Substitutions in a minibinder against a plasmid stabilization system protein

The target is a plasmid stabilization system protein from Pseudomonadota.

Target sequence: MKPAVFHPEALAELQEQAVFYEERSAGLGERFAVQVEAAVSLAVSMPGIGSPYRHGTRRVLPKDFPHSVVYREMADSLVILAVAPFKRKPAYWRHRK

Starting binder sequence, the first template: MISKKERELFIKEFLEIMGDYDYSEAFLNILVEKAKSPELLKLMIKAAKETYDDEKAYDDFEVFLAAFANGLLSEEEAKKELEEIIKKVEQ

Predicted starting complex, target first:
Amino acid sequence: MKPAVFHPEALAELQEQAVFYEERSAGLGERFAVQVEAAVSLAVSMPGIGSPYRHGTRRVLPKDFPHSVVYREMADSLVILAVAPFKRKPAYWRHRK
Amino acid sequence: MISKKERELFIKEFLEIMGDYDYSEAFLNILVEKAKSPELLKLMIKAAKETYDDEKAYDDFEVFLAAFANGLLSEEEAKKELEEIIKKVEQ
Repeated sequence: MKPAVFHPEALAELQEQAVFYEERSAGLGERFAVQVEAAVSLAVSMPGIGSPYRHGTRRVLPKDFPHSVVYREMADSLVILAVAPFKRKPAYWRHRK
Repeated sequence: MISKKERELFIKEFLEIMGDYDYSEAFLNILVEKAKSPELLKLMIKAAKETYDDEKAYDDFEVFLAAFANGLLSEEEAKKELEEIIKKVEQ
């Protein structure tokens, strides 16, 4: 299996969004982080499982959260380009590589 | 119970309100599956309308959606929280 590699801005999104949820509902940020990691693990094990998405990417959805884990399979890695809330402009992450 | 027609209407209306956002039908179906009444779905639609262009209000609504999808709110708690979100915006 190829390793998952988070783009720095995607890692920041995971961390910031987990804090956002946890500050507003105890335990919800932890649930978010768990579901994002599960979605990443699924994409690593089965890179084709995510739905085709914008700009040559795929996405998998963390269970029970209004977010997309956006990724692209590269030769040596599976790059996590965004942990994108549905409320952000579509493809705001398109410049990430 | 939520009828097929009520589900389809909820999804259509929600996506129309959030047209520039990237909501998935899969997430919206989770909300419908957890709701026990069409009245709750109507409150979610109203909250979506009231909050979508108010950043702070939308944050409260987003937290509500996640908490409800995660099973952390009863039907009555969900209605009360949505009513409070809507009331705060309508002031």

All structures and outcomes described here come from computational prediction, and none reflects a measured affinity.

Round 1 changes binder Leu15 to Lys and Asn70 to Asp. Leu15, in helix 1, has no steady target contact. Asn70, in helix 4, lies against target Leu28 and Phe65 and hydrogen-bonds to Arg31 and the Asp64 backbone. With these substitutions, predicted affinity falls sharply. Lys15 also stays clear of the target. Asp70 forms a salt bridge with Arg31, but loses the hydrogen bond to Asp64 and places a negative charge beside that acid, which may outweigh the new pairing.

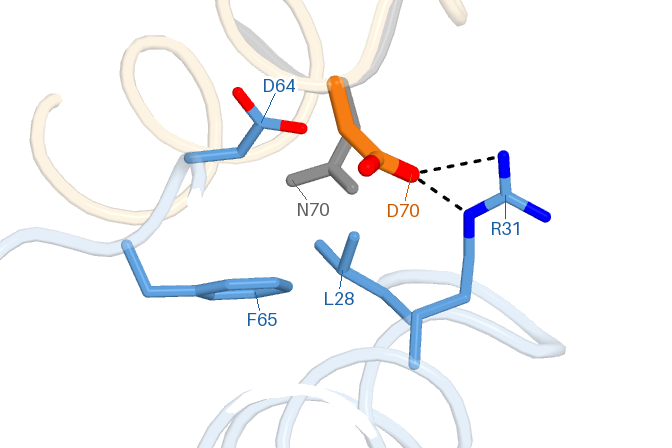
Asn70 to Asp near target Leu28, Arg31, Asp64 and Phe65, with the old side chain gray, the new one orange and target residues blue. Only one of the repeated predictions is pictured each time, with dashes for its possible hydrogen bonds; the discussion ignores those that don't recur across predictions.

Round 2 changes binder Phe27 to Ala and Ala67 to Trp. Phe27, in helix 2, covers target Asp64, Phe65, Pro66 and Phe86, while Ala67, in helix 4, grazes Leu28. Set against the template, this variant is a weaker predicted binder. Ala27 reaches only Phe86. Trp67 meets target Leu28 and hydrogen-bonds to Ser25, but probably cannot make up for removing a ring from a largely hydrophobic patch.

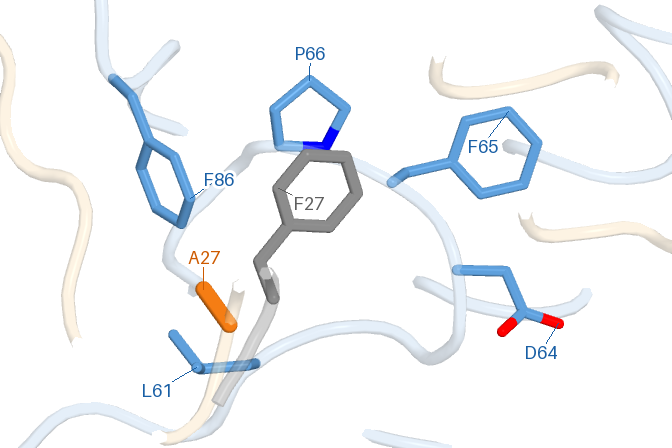
Phe27 to Ala near target Asp64, Phe65, Pro66 and Phe86.

Round 3 changes binder Ala66 to Tyr and Ala69 to Met, both in helix 4. Ala66 rests on target Tyr21 and Phe65, and Ala69 on Asp64. The result is a large loss of predicted affinity. The complex cannot be modelled reliably, so no new contacts can be assigned. This face of the helix may sit too close to the target to accept larger side chains.

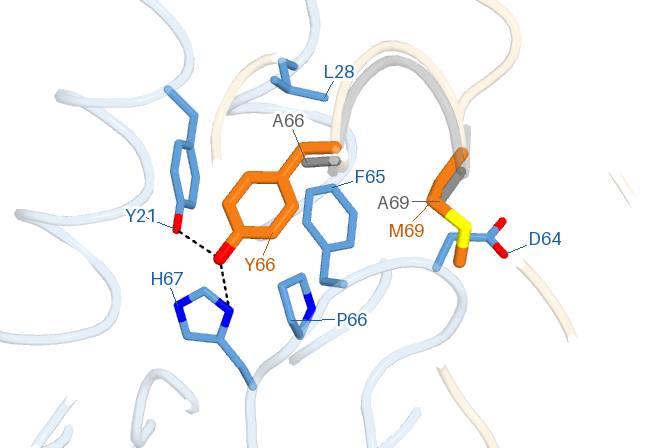
Ala66 to Tyr and Ala69 to Met near target Tyr21, Asp64 and Phe65.

Round 4 changes binder Asp22 to Asn and Tyr58 to Glu. Asp22, in the loop after helix 1, hydrogen-bonds to target Tyr53, forms a salt bridge with Arg54, touches Pro90, and bonds through its backbone to Arg59 and Phe86. Tyr58, in helix 4, leans on target Lys87. Predicted binding stays about where it was, and the template is retained. Asn22 gives up the salt bridge but adds hydrogen bonds to the backbone of Phe86 and Arg88, a possibly even trade. Glu58 hardly reaches Lys87.

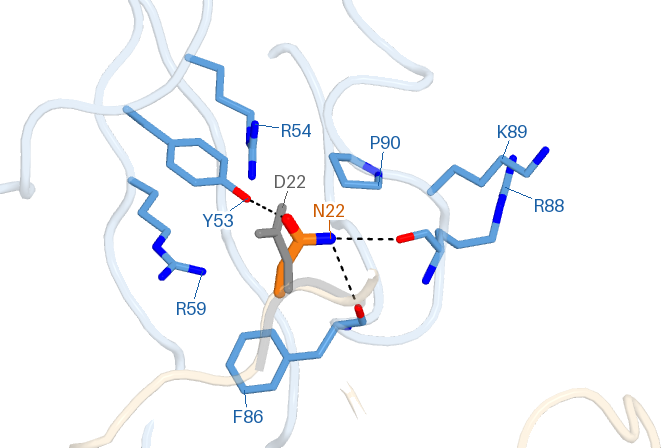
Asp22 to Asn near target Tyr53, Arg54, Arg59, Phe86 and Arg88.

Round 5 changes binder Tyr21 to Gln and Asn70 to Asp. Loop residue Tyr21 contacts target Phe86 and Lys87, and Asn70 links Arg31 with the Asp64 backbone. With this pair, predicted affinity falls. Gln21 keeps only Lys87, and Asp70 again pairs with Arg31 while sitting near the like charge of Asp64. Both the missing ring and the repulsion could contribute.

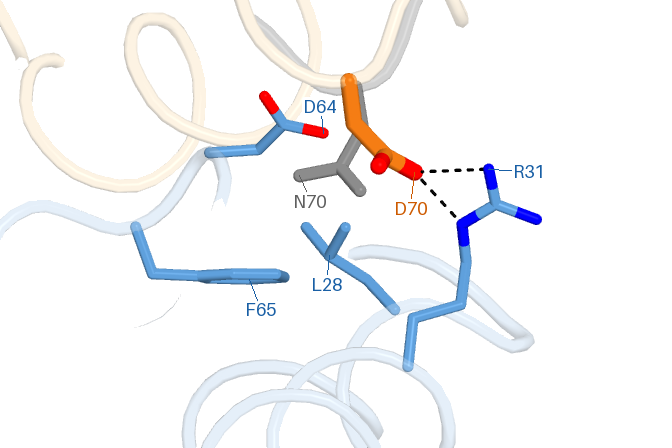
Asn70 to Asp near target Leu28, Arg31, Asp64 and Phe65.

Round 6 changes binder Tyr21 to Phe and Ala67 to Leu. Tyr21 lies against target Phe86 and Lys87, and Ala67 only skims Leu28. This variant is a stronger predicted binder and becomes the template. Phe21 preserves both contacts, Leu67 settles against Leu28, and binder Leu72 now reaches target Arg31. Added hydrophobic contact with the ring retained is a plausible explanation, although neither substitution is tested alone.

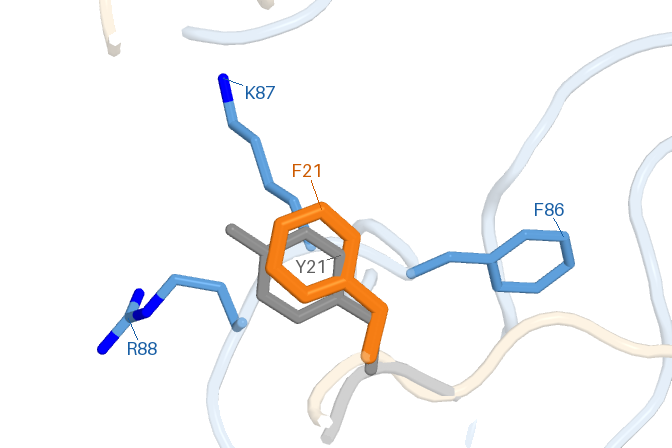
Tyr21 to Phe near target Phe86, Lys87 and Arg88.

Round 7 changes binder Phe21 to Glu and Phe27 to Ile. Both rings touch target Phe86, with Phe21 also meeting Lys87 and Phe27 spanning Asp64 to Pro66. The variant shows a loss of predicted affinity. Glu21 merely brushes target Arg59, and Ile27 keeps the hydrophobic contacts but not Asp64. Binder Asp22 also loses its salt bridge to Arg54 and backbone bond to Phe86, suggesting that the rings help seat the loop.

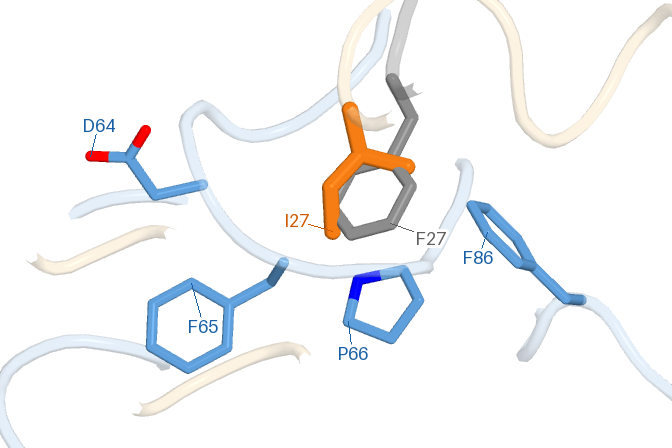
Phe27 to Ile near target Asp64, Phe65, Pro66 and Phe86.

Round 8 changes binder Asp22 to Glu and Leu72 to Tyr. Asp22 holds its polar network around target Tyr53 and Arg54, and Leu72, in the loop after helix 4, touches Arg31. Modelled binding is essentially unchanged, and the template stays. Glu22 reproduces the aspartate's bonds, so either acid seems to fit. Tyr72 adds contact with target Leu28 without evident benefit.

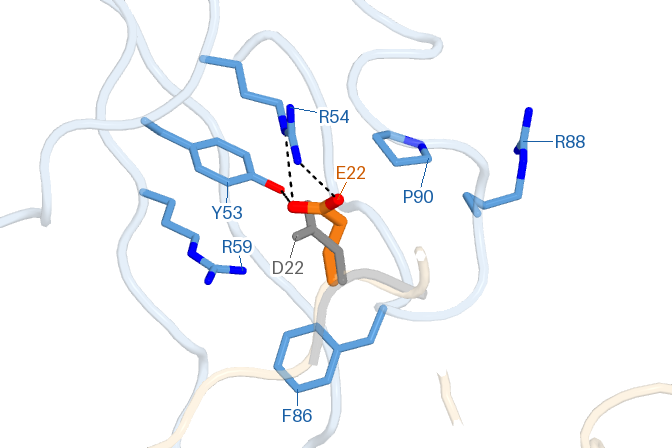
Asp22 to Glu near target Tyr53, Arg54, Arg59, Phe86 and Pro90.

Round 9 changes binder Val63 to Phe and Ala69 to Asp, both in helix 4. Val63 nestles among target Phe20, Tyr21 and Arg24, and Ala69 faces Asp64. With these substitutions, computed affinity drops steeply. Phe63 trades Tyr21 for Ser25 and Leu28, while binder Leu67 loses Leu28. Asp69 sets one acid against another. Crowding and charge repulsion are both likely causes.

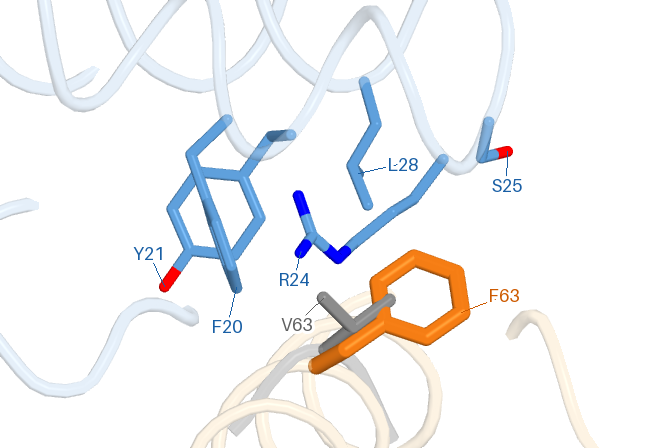
Val63 to Phe near target Phe20, Tyr21, Arg24, Ser25 and Leu28.

Round 10 changes binder Asp22 to Glu and Glu62 to Gln. Asp22 engages target Tyr53, Arg54, Arg59, Phe86 and Pro90, and Glu62, in helix 4, forms a salt bridge with Lys87. Set against the template, the variant is a stronger predicted binder, and both substitutions are carried forward. Glu22 keeps most of the network but loses the backbone bond to Phe86. Gln62 hydrogen-bonds to target Tyr21 and His67, while Lys87 gains contacts with binder Met18 and Tyr23. The amide, which can both donate and accept hydrogen bonds, may suit this site better than an acid. Round 8 hints that Glu22 matters less, but does not isolate it.

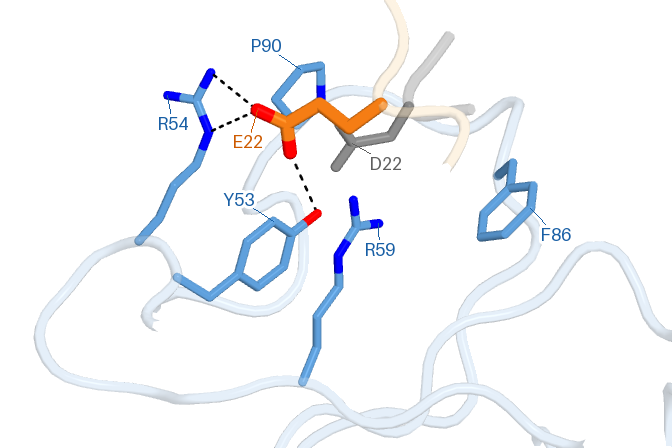
Asp22 to Glu near target Tyr53, Arg54, Arg59, Phe86 and Pro90.

Round 11 changes binder Glu22 to Asp and Tyr58 to Lys. Glu22 bonds to target Tyr53, Arg54 and Arg59, and Tyr58 touches Lys87. Predicted affinity is about level, leaving the template in place. Asp22 makes the same bonds, and Lys58 still contacts Lys87. The two acids again look interchangeable, and a ring appears dispensable at position 58.

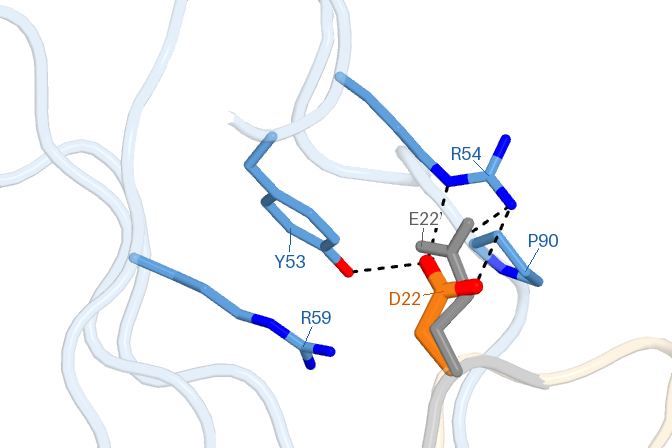
Glu22 to Asp near target Tyr53, Arg54, Arg59 and Pro90.

Round 12 changes binder Thr51 to Ile and Leu72 to Glu. Thr51, in helix 3, lightly touches target Lys87, and Leu72 rests against Arg31. Predicted binding gets much worse. Ile51 makes no lasting contact, and Glu72 forms a salt bridge with Arg31. Binder Met18 and Tyr23 lose Lys87, and Phe21 loses Arg88. An exposed salt bridge may be a poor replacement for nonpolar contact, though the contacts do not clearly explain so large a drop.

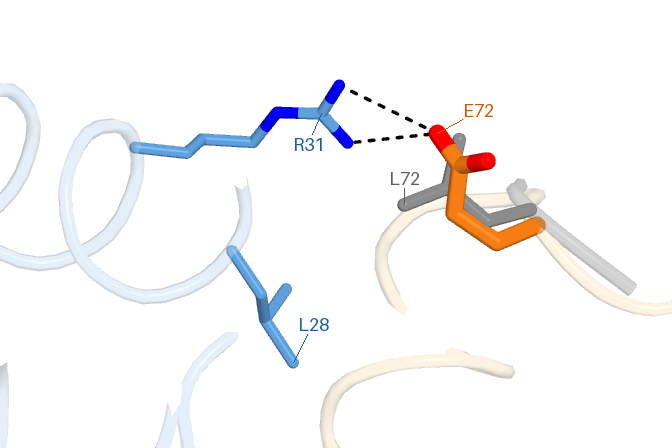
Leu72 to Glu near target Leu28 and Arg31.

Round 13 changes binder Gln62 to Tyr and Leu72 to Asp. Gln62 hydrogen-bonds to target Tyr21 and His67, and Leu72 contacts Arg31. With this pair, predicted affinity falls markedly. Tyr62 bonds to His67 and the backbone of Pro66 and Phe86, but not to Tyr21, and Asp72 pairs with Arg31. Binder Met18, Tyr23 and Tyr52 lose contacts with target Lys87. The bulky ring may disturb that region, and an acid at 72 is again a suspect.

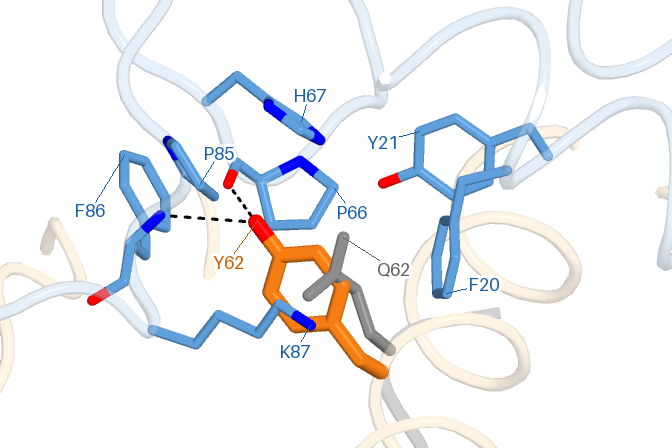
Gln62 to Tyr near target Tyr21, Pro66, His67, Pro85, Phe86 and Lys87.

Round 14 changes binder Ser24 to Glu and Tyr58 to Pro. Loop residue Ser24 touches target Leu61 and Phe86, and Tyr58 touches Lys87. This variant is a far weaker predicted binder than the template. Glu24 gains a salt bridge with target Arg59, while binder Glu22 loses its backbone bond to that residue. Pro58 contacts target Phe20 and Tyr21 instead of Lys87. Competition for Arg59, or distortion of helix 4 by proline, could be responsible.

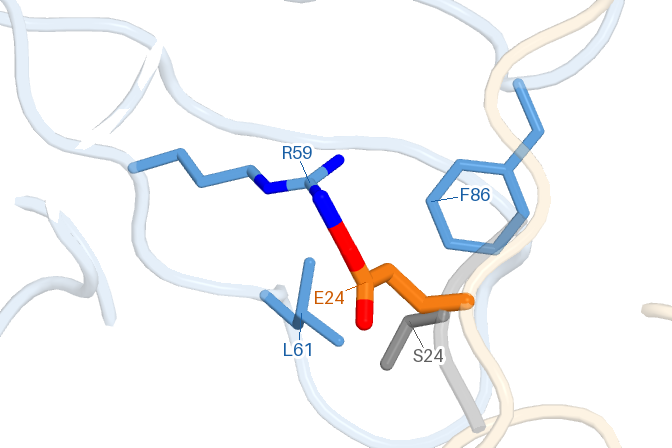
Ser24 to Glu near target Arg59, Leu61 and Phe86.

Round 15 changes binder Leu67 to Tyr and Ala69 to Asn. Leu67 sits against target Leu28, and Ala69 against Asp64. The outcome is a large predicted loss of affinity. Both contacts persist, and Tyr67 adds Ser25, so the contacts offer little explanation. Excess bulk would fit the earlier results with Trp67, Met69 and Asp69, but each came with a second substitution.

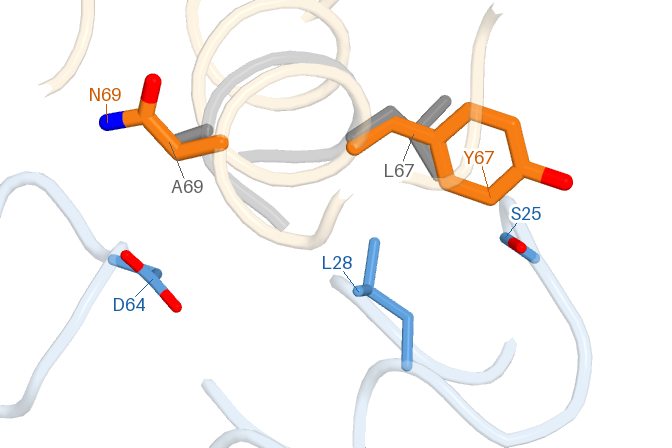
Leu67 to Tyr and Ala69 to Asn near target Ser25, Leu28 and Asp64.

Round 16 changes binder Tyr58 to Leu and Asn70 to Lys. Tyr58 contacts target Lys87, while Asn70 touches Phe65 and hydrogen-bonds to Arg31 and the Asp64 backbone. Computed binding becomes much poorer. Leu58 keeps Lys87. Lys70 forms a salt bridge with Asp64, but loses both hydrogen bonds and lies against positively charged Arg31. Together with the Asp70 rounds, this suggests that a site flanked by opposite charges prefers a neutral amide.

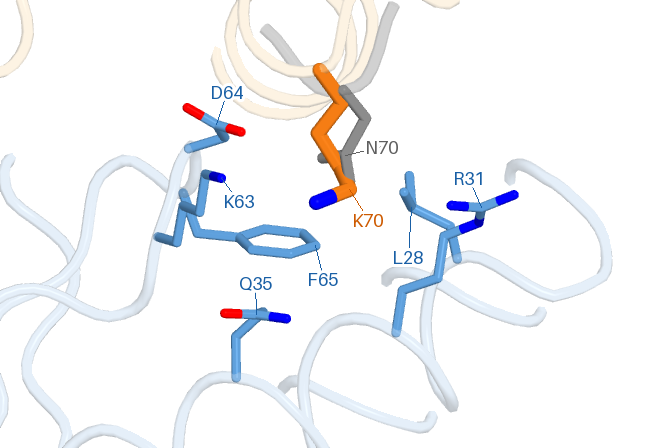
Asn70 to Lys near target Arg31, Asp64 and Phe65.

Round 17 changes binder Asp20 to Leu and Tyr58 to Glu. Loop residue Asp20 grazes target Pro90, and Tyr58 leans on Lys87. With these substitutions, predicted affinity falls. Leu20 remains marginal to the interface, Glu58 scarcely reaches Lys87, and binder Met18 and Tyr23 lose Lys87. Glu58 was tolerated in round 4 with a different partner and template, so the cause is uncertain.

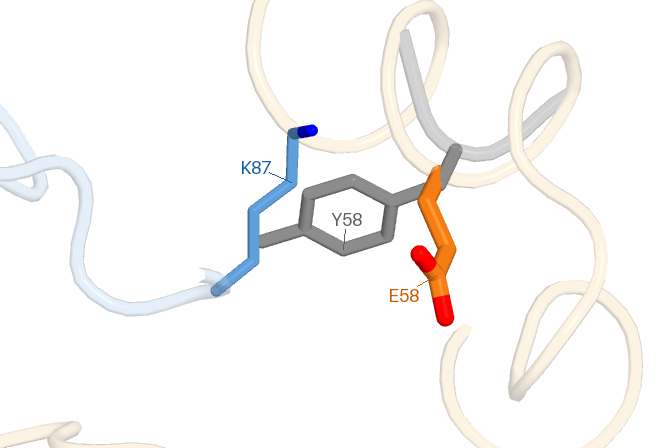
Tyr58 to Glu near target Lys87.

The best design is the round 10 template, which carries Tyr21 to Phe, Asp22 to Glu, Glu62 to Gln and Ala67 to Leu. Its interface is modelled with confidence, and its predicted binding is far better than that of the starting design.

Final binder sequence: MISKKERELFIKEFLEIMGDFEYSEAFLNILVEKAKSPELLKLMIKAAKETYDDEKAYDDFQVFLALFANGLLSEEEAKKELEEIIKKVEQ

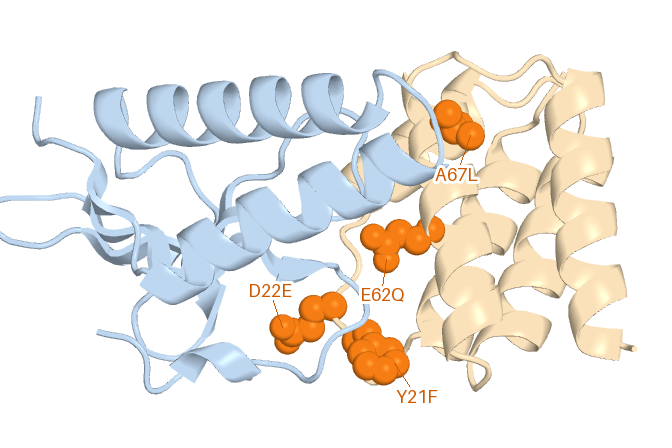
The whole final complex, with the target pale blue, the binder pale orange and side chains that differ from the start as orange spheres.

The predictions favor a binder that holds this target with a short loop and the face of a helix, although paired substitutions make each preference an inference. They favor phenylalanine at binder position 21, beside target Lys87 and Arg88, and at 27, over Phe65, Pro66 and Phe86. Position 22 suits a hydrogen-bonding partner for target Tyr53, with Glu, Asp and Asn all tolerated. Along helix 4, they favor neutral amides at 62, facing target Tyr21 and His67, and at 70, between Arg31 and Asp64. Compact side chains suit the close-fitting positions, namely Val63 by target Phe20, Tyr21 and Arg24, Ala66 by Tyr21 and Phe65, and Ala69 by Asp64. Leucine suits 67, against target Leu28, and an uncharged Leu or Tyr suits 72, against Arg31.

The predictions disfavor large rings at binder positions 62, 63, 66 and 67, anything bigger than alanine at 69, either charge at 70, and acids at 72. They also disfavor the combination of Glu24 and Pro58. A new salt bridge is no assurance of better predicted binding, as it repeatedly accompanies a loss when other contacts are given up for it.